# Minibinder design against an Actinomycetes HIT domain-containing protein

The target is a HIT domain-containing protein from Actinomycetes.

Target sequence: MCALGASATDAQIIYKDRAWTAASPVPVPGWIMLFSNRHNEGVWELGVDEAAQFGRLTVLLTGALKEVCDADRVYVMYAGETSLHFHAMLMARGADIPDEWRGPALINQHSELLDPDRANDVLASLRKKLDVMSS

Starting minibinder: SLEEERQASLERLREYLREQEERGLSTDNELDEFYIDVAFYAQQFGATIEQLRELAAFIKENKGNLRAIVEFVKERVEAIINARFAELAQ

Computed backbone of the complex, before any changes:
């Protein structure tokens, strides 16, 4: 399944460089998938430069998410049981998320959290923020 | 060609689904990852929010029946892919 992210549309992508792509995987506000452009099947297979950039991007993207979404927390999560191609889910958790949905269980609520208009607003704000930070 | 791209898109989905069925997805976390992978892919072909909700509902309602989940997802996402390519062919 290396190609699942390779054909992501411009509407889904918020960041791309030689090694990494960050995109909206589902229209849930503040959920971003950060995945490697090169096929590898786990964090243990990342090259040193890839891993260093992943660390930098994780800090950059979670900071942007926390600000844009006014989030209390931003979760970083990877299990890789279904897609072997390495990716991490970044999930903004705002105060409006009920207590029973918080933590690792947040990903279970994908259907209840679908909100394409709000998700698109967040993507637009993230793109703007990332563009300013890179200029 | 457009027809070659359509066939490649269908085969990519089929290979993914075969892999997941072979692994025997069973946990909530595995099924949620499965849904996100499928939803991400389907959106590339113009899946609507209603279609994404339908996929999620079926997976939730049919936990424990991986074969039924895989067949439903295959049917619905192939239809989305085919509809997208029919639009492009016009």
């Amino acid at each position: 399944m290396c190609a699942l992210g390779a054909s992501a549309t411009d509407a889904q992508i918020i960041y791309k460089d030689r090694a990494w792509t960050a995109a909206s995987p589902v229209p849930v506000p503040g959920w971003i998938m950060l995945f490697s452009n090169r096929h590898n099947e786990g964090v243990w297979e990342l090259g040193v430069d890839e891993a260093a950039q992943f660390g930098r991007l994780t800090v950059l993207l979670t900071g942007a998410l926390k600000e844009v979404c006014d989030a209390d927390r931003v979760y970083v999560m990877y299990a890789g049981e279904t897609s072997l191609h390495f990716h991490a889910m970044l999930m903004a958790r705002g105060a409006d998320i009920p207590d029973e949905w918080r933590g690792p269980a947040l990903i279970n609520q994908h259907s209840e959290l679908l909100d394409p208009d709000r998700a698109n607003d967040v993507l637009a704000s993230l793109r703007k923020k990332l563009d300013v930070m890179s200029s | 060609s457009l027809e070659e791209e359509r066939q490649a898109s269908l085969e990519r989905l089929r290979e993914y689904l075969r892999e997941q069925e072979e692994r025997g997805l069973s946990t909530d976390n595995e099924l949620d990852e499965f849904y996100i992978d499928v939803a991400f892919y389907a959106q590339q072909f113009g899946a609507t929010i209603e279609q994404l909700r339908e996929l999620a509902a079926f997976i939730k309602e049919n936990k424990g029946n991986l074969r039924a989940i895989v067949e439903f997802v295959k049917e619905r996402v192939e239809a989305i892919i085919n509809a997208r390519f029919a639009e492009l062919a016009q």

All structures here are computed, and every gain, loss or unchanged result is an estimate rather than a measurement.

## Trial 1: I36→T

The starting design is the current lead. Its I36, in helix 2, rests against target residues P25, V26 and I107. Swapping it for threonine is computed to be strongly unfavorable. The variant has no reliable placement on the target, so its contacts cannot be read. A smaller, more polar side chain probably covers this hydrophobic patch poorly.

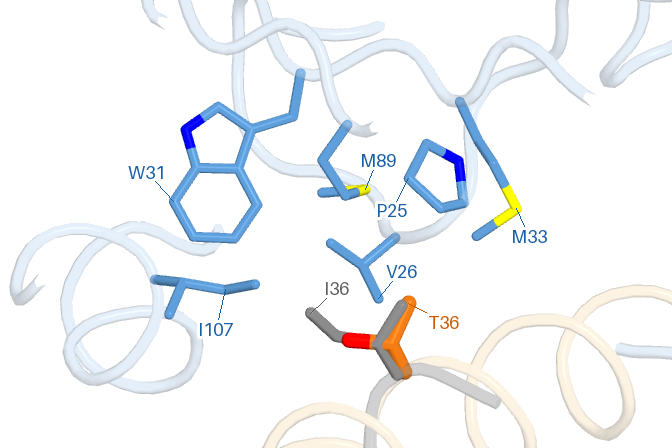
The I36→T site near target P25, V26 and I107, with the old side chain in gray, the new one in orange and target residues in blue. Only one of the repeated predictions is pictured each time, with dashes for its possible hydrogen bonds; the discussion ignores those that don't recur across predictions.

## Trial 2: Q44→R

Binder Q44, in helix 2, hydrogen bonds to target S7 and the L4 backbone and lies against S7 and A8. Arginine here is computed to be neutral. It gives up the hydrogen bonds and rests on target S7 and T9, which suggests that those bonds are replaceable.

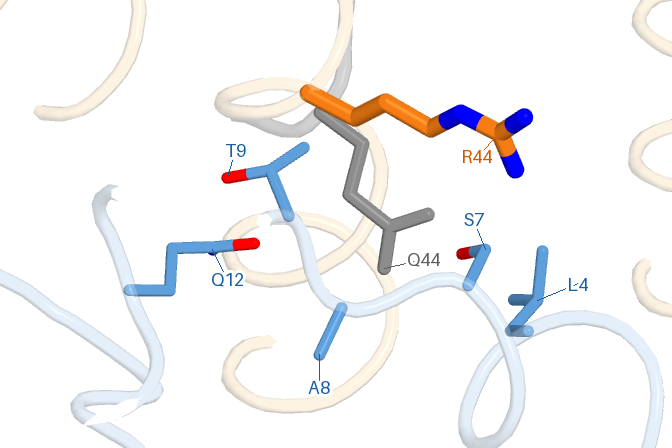
Q44→R beside target L4, S7, A8 and T9.

## Trial 3: R53→A

From helix 3, binder R53 leans on target L114. The swap to alanine is computed to be unfavorable. A53 makes no lasting contact with the target, probably because a methyl group cannot span the gap that arginine's long chain crosses.

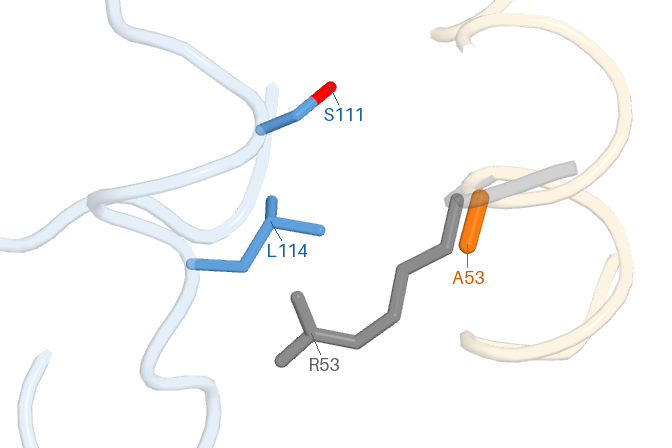
R53→A with target S111 and L114.

## Trial 4: R53→N

Asparagine now replaces the binder arginine that reaches target L114. The computed effect is unfavorable. N53 only grazes L114, and binder I49 shifts from L114 to target P27. Farther away, binder E33 loses its hydrogen bond to the target T82 backbone, and binder E30 no longer has its charge near target E81. As with alanine, insufficient reach is a likely cause.

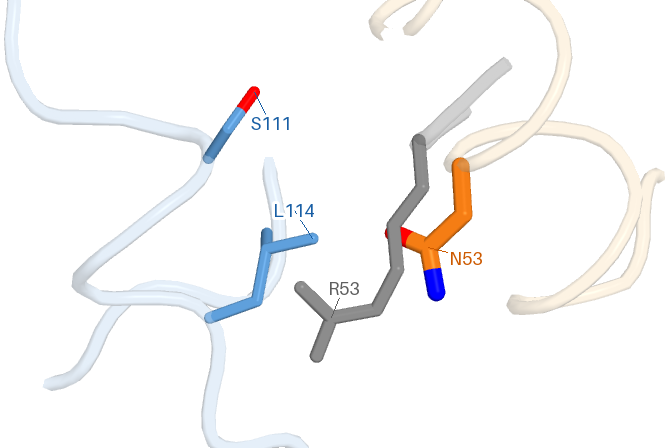
R53→N with target S111 and L114.

## Trial 5: I36→E

This swap puts glutamate in place of binder I36, which covers target P25, V26 and I107. It is computed to be strongly unfavorable, and the bound arrangement becomes uncertain. Burying a carboxylate among nonpolar groups means stripping away its water with little in return. Together with threonine, this points to a need for a hydrophobic side chain.

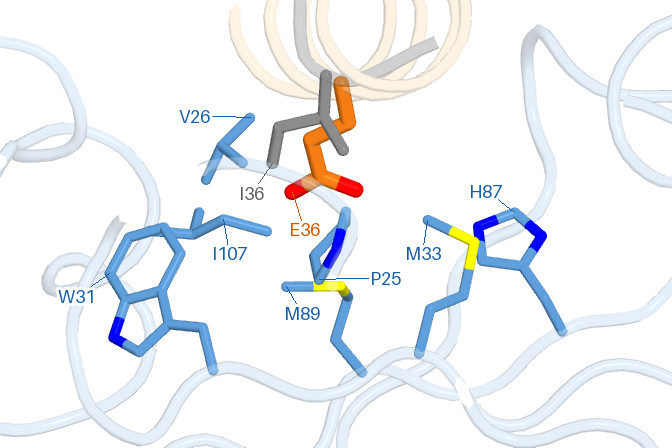
I36→E among target P25, V26, W31, M33 and I107.

## Trial 6: F40→W

Binder F40, in helix 2, sits among target G5, A8, Q12, A23, P25, M33 and F35. With tryptophan, the computed result is essentially unchanged. W40 keeps much of that packing and hydrogen bonds to the target S7 backbone. Binder K60 gains a salt bridge to target E112, while binder I36 leaves V26 and binder Q44 trades its bond to the L4 backbone for one to the S7 backbone. The pocket seems to accept either ring, with gains and losses balancing.

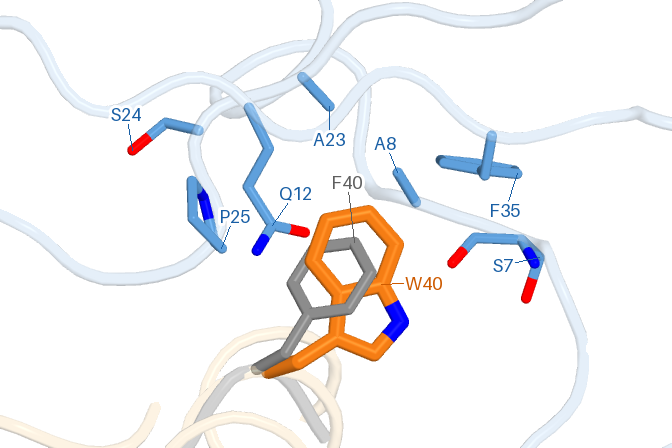
F40→W among target S7, A8, Q12, A23, P25 and F35.

## Trial 7: R53→I

Isoleucine takes the place of binder R53, the helix 3 contact with target L114. This is computed to be strongly unfavorable, leaving no dependable model of the complex. Hydrophobicity alone evidently does not replace arginine. Isoleucine is shorter and branches near the backbone, so it may also lack reach, though no contacts are available to explain the larger penalty.

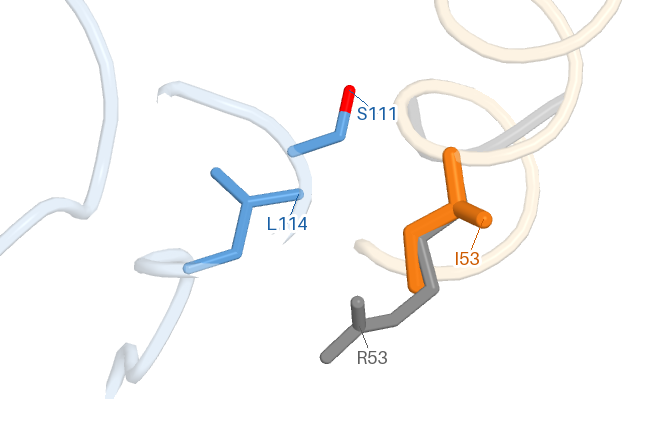
R53→I laid onto the current lead's pose, with target S111 and L114.

## Trial 8: E30→Q

Binder E30, in helix 2, touches target E81, bringing like charges together. Glutamine is computed to make no real difference. Q30 keeps the contact without the charge, so the repulsion probably costs little, perhaps because water screens it.

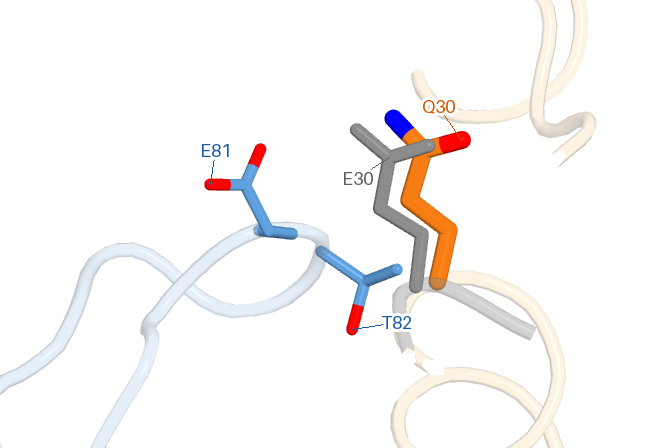
E30→Q next to target E81 and T82.

## Trial 9: D32→V

In helix 2, binder D32 sits against target N108 and H110 and hydrogen bonds to both. The swap to valine is computed to be neutral. V32 still touches both and adds target I107, but cannot make the side-chain hydrogen bonds. Binder I49 picks up target P27, and binder I36 loses V26. Added nonpolar contact may offset the lost polar bonds.

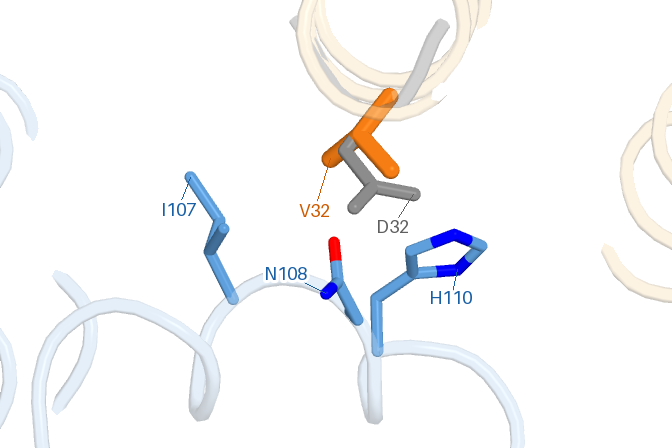
D32→V facing target I107, N108 and H110.

## Trial 10: Y35→W

Binder Y35, in helix 2, lies against target H110. Tryptophan is computed to be favorable, and this variant becomes the current lead. W35 keeps H110 and extends to target V26 and L114. Its neighbors adjust, with binder I36 releasing V26 and binder I49 moving from L114 to P27. The broader indole ring likely helps by covering nonpolar surface that tyrosine does not reach.

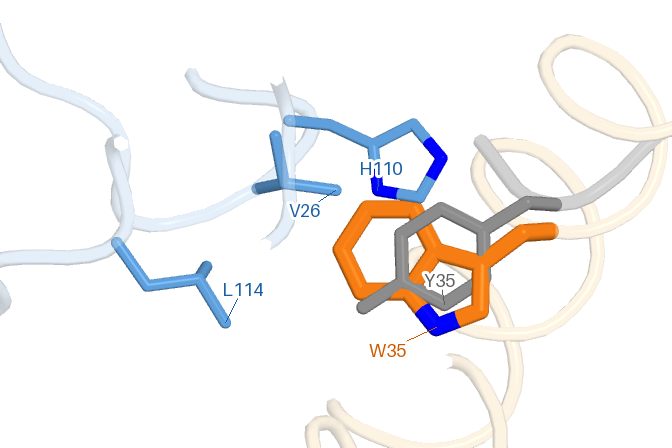
Y35→W with target V26, H110 and L114.

## Trial 11: D37→G

Binder D37, in helix 2, hydrogen bonds to target T82. Against the current lead, now carrying W35, glycine is computed to be unfavorable. G37 loses that bond and only brushes target L4. Glycine also tends to destabilize helices, so the cost could come from the missing bond, a looser helix or both.

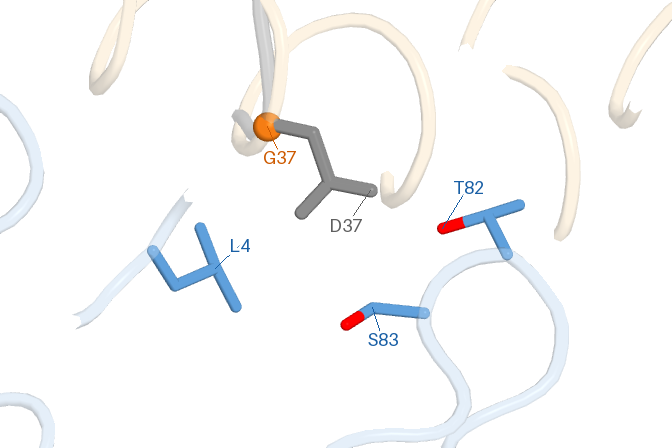
D37→G near target L4, T82 and S83.

## Trial 12: A39→E

Binder A39, in helix 2, makes only light contact with target P25 and V26. The computed effect of glutamate is strongly unfavorable, and the binder has no well-defined position on the target. A longer, charged side chain probably crowds the hydrophobic patch that I36 also faces. Light contact does not necessarily mean there is room to spare.

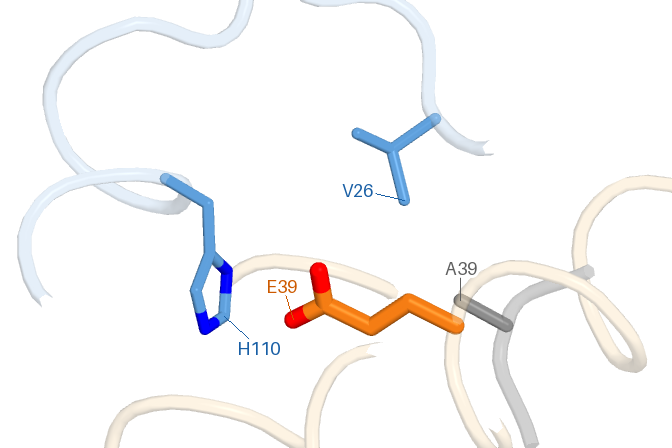
A39→E near target V26 and H110.

## Trial 13: Y41→H

Binder Y41, in helix 2, rests on target L4. Histidine is computed to be neutral. H41 keeps the L4 contact, while binder Y16 gains target A3 and binder Q44 loses its hydrogen bond to target S7. A smaller ring appears sufficient here.

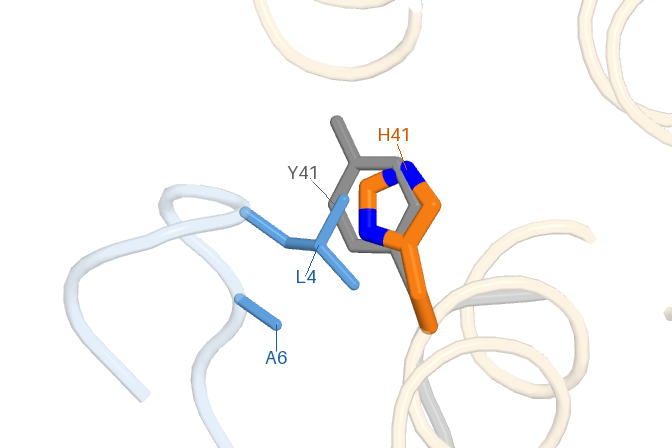
Y41→H beside target L4 and A6.

## Trial 14: R23→Y

From helix 1, binder R23 hydrogen bonds to the backbone of target E81 and T82. Tyrosine leaves the computed result about where it was. Y23 hydrogen bonds to E81 and lies against T82. Binder D37 switches its bond from T82 to target S83, binder E33 loses its T82 packing and its bond to the E81 backbone, and binder E30 and F40 gain contact with target T82 and A23, respectively. This polar network seems able to rearrange at little net cost.

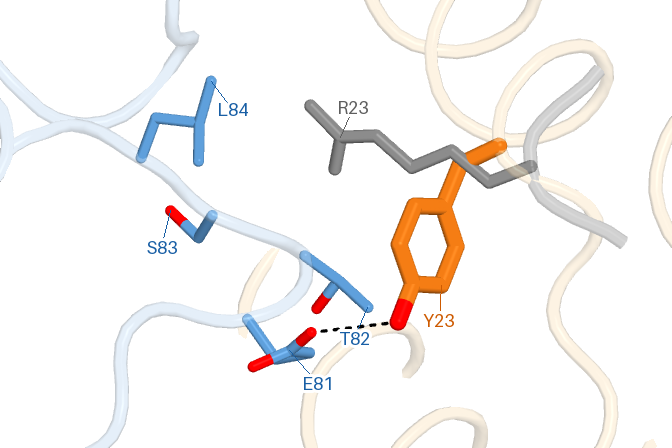
R23→Y along target E81, T82, S83 and L84.

## Trial 15: Y16→D

Binder Y16, in helix 1, contacts target L4. The swap to aspartate is computed to be unfavorable. D16 touches target M1 instead. Binder Q20 loses its hold on target T82, and binder R23 loses its bond to the E81 backbone, although binder Q43 gains target P27. The ring may both cover L4 and help position helix 1, which a short acidic side chain would do poorly.

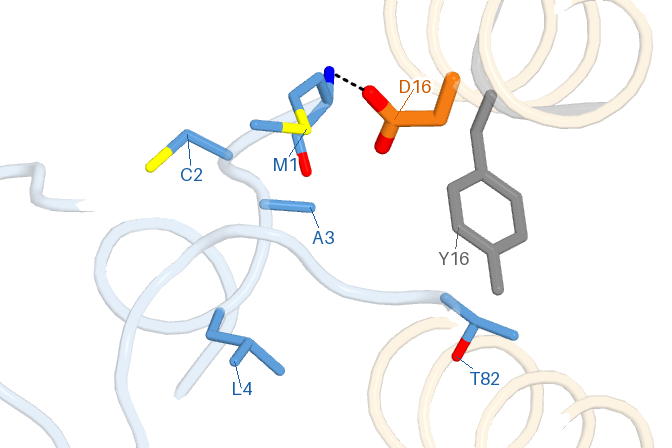
Y16→D near target M1, A3, L4 and T82.

## Trial 16: D28→E

Binder D28, in helix 2, just skims target N108. Lengthening it to glutamate is computed to be neutral. E28 is similarly marginal, and new contacts from binder E19, F40 and Q43 to target M1, S24 and P27, respectively, bring no net benefit. The position is probably too peripheral for this conservative swap to matter.

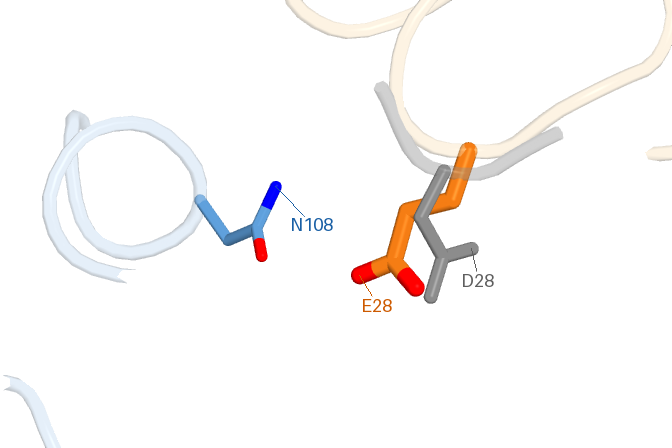
D28→E near target N108.

## Trial 17: D32→S

Serine replaces binder D32, which hydrogen bonds to target N108 and H110. The swap is computed to be strongly favorable, and the variant becomes the current lead. S32 keeps a bond to N108, gives up H110 and settles against target I107. Binder I49 returns from target P27 to L114.

Valine also removes the charge and reaches I107, yet is neutral. Serine's advantage may therefore lie in pairing small size with a hydroxyl that can bond to N108. The comparison is imperfect because valine is tested alongside Y35 and serine alongside W35.

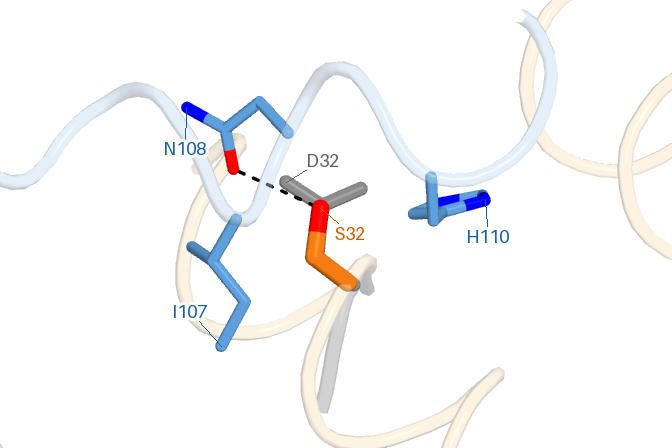
D32→S facing target I107, N108 and H110.

## The final design

The best design overall carries Y35→W and D32→S and no other swaps. Together they are computed to be strongly favorable relative to the start, and the interface is predicted with confidence.

Final sequence: SLEEERQASLERLREYLREQEERGLSTDNELSEFWIDVAFYAQQFGATIEQLRELAAFIKENKGNLRAIVEFVKERVEAIINARFAELAQ

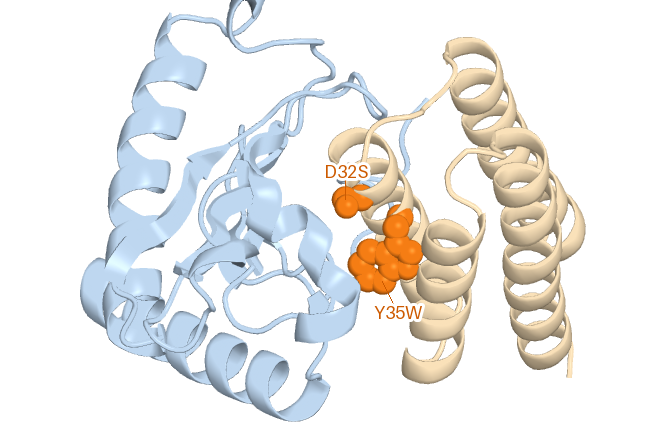
The whole final complex, with the target in pale blue, the binder in pale orange and side chains that differ from the start as orange spheres.

## What the predictions favor against this target

The predictions favor a binder whose helix 2 presents a nonpolar face to the target. Binder position 36 suits a hydrophobic side chain such as isoleucine against target V26 and I107. Position 35 prefers tryptophan to tyrosine for spanning target V26, H110 and L114. Position 40 accepts phenylalanine or tryptophan near target P25, M33 and F35, and position 39 is best left small and uncharged.

Around that face, the predictions favor serine at binder position 32 beside target I107 and N108, aspartate at 37 for target T82, and long-reaching arginine at 53 for target L114. Tyrosine is worth keeping at 16, although its L4 contact is not evident in the final model. Binder Q20, Q43, I49 and L52 also touch the target but are untested. Positions 23, 28, 30, 41 and 44 each tolerate the alternative tried, without computed gain.

The swaps to avoid, by these predictions, put threonine or glutamate at 36, glutamate at 39, a shorter side chain at 53, glycine at 37 or aspartate at 16.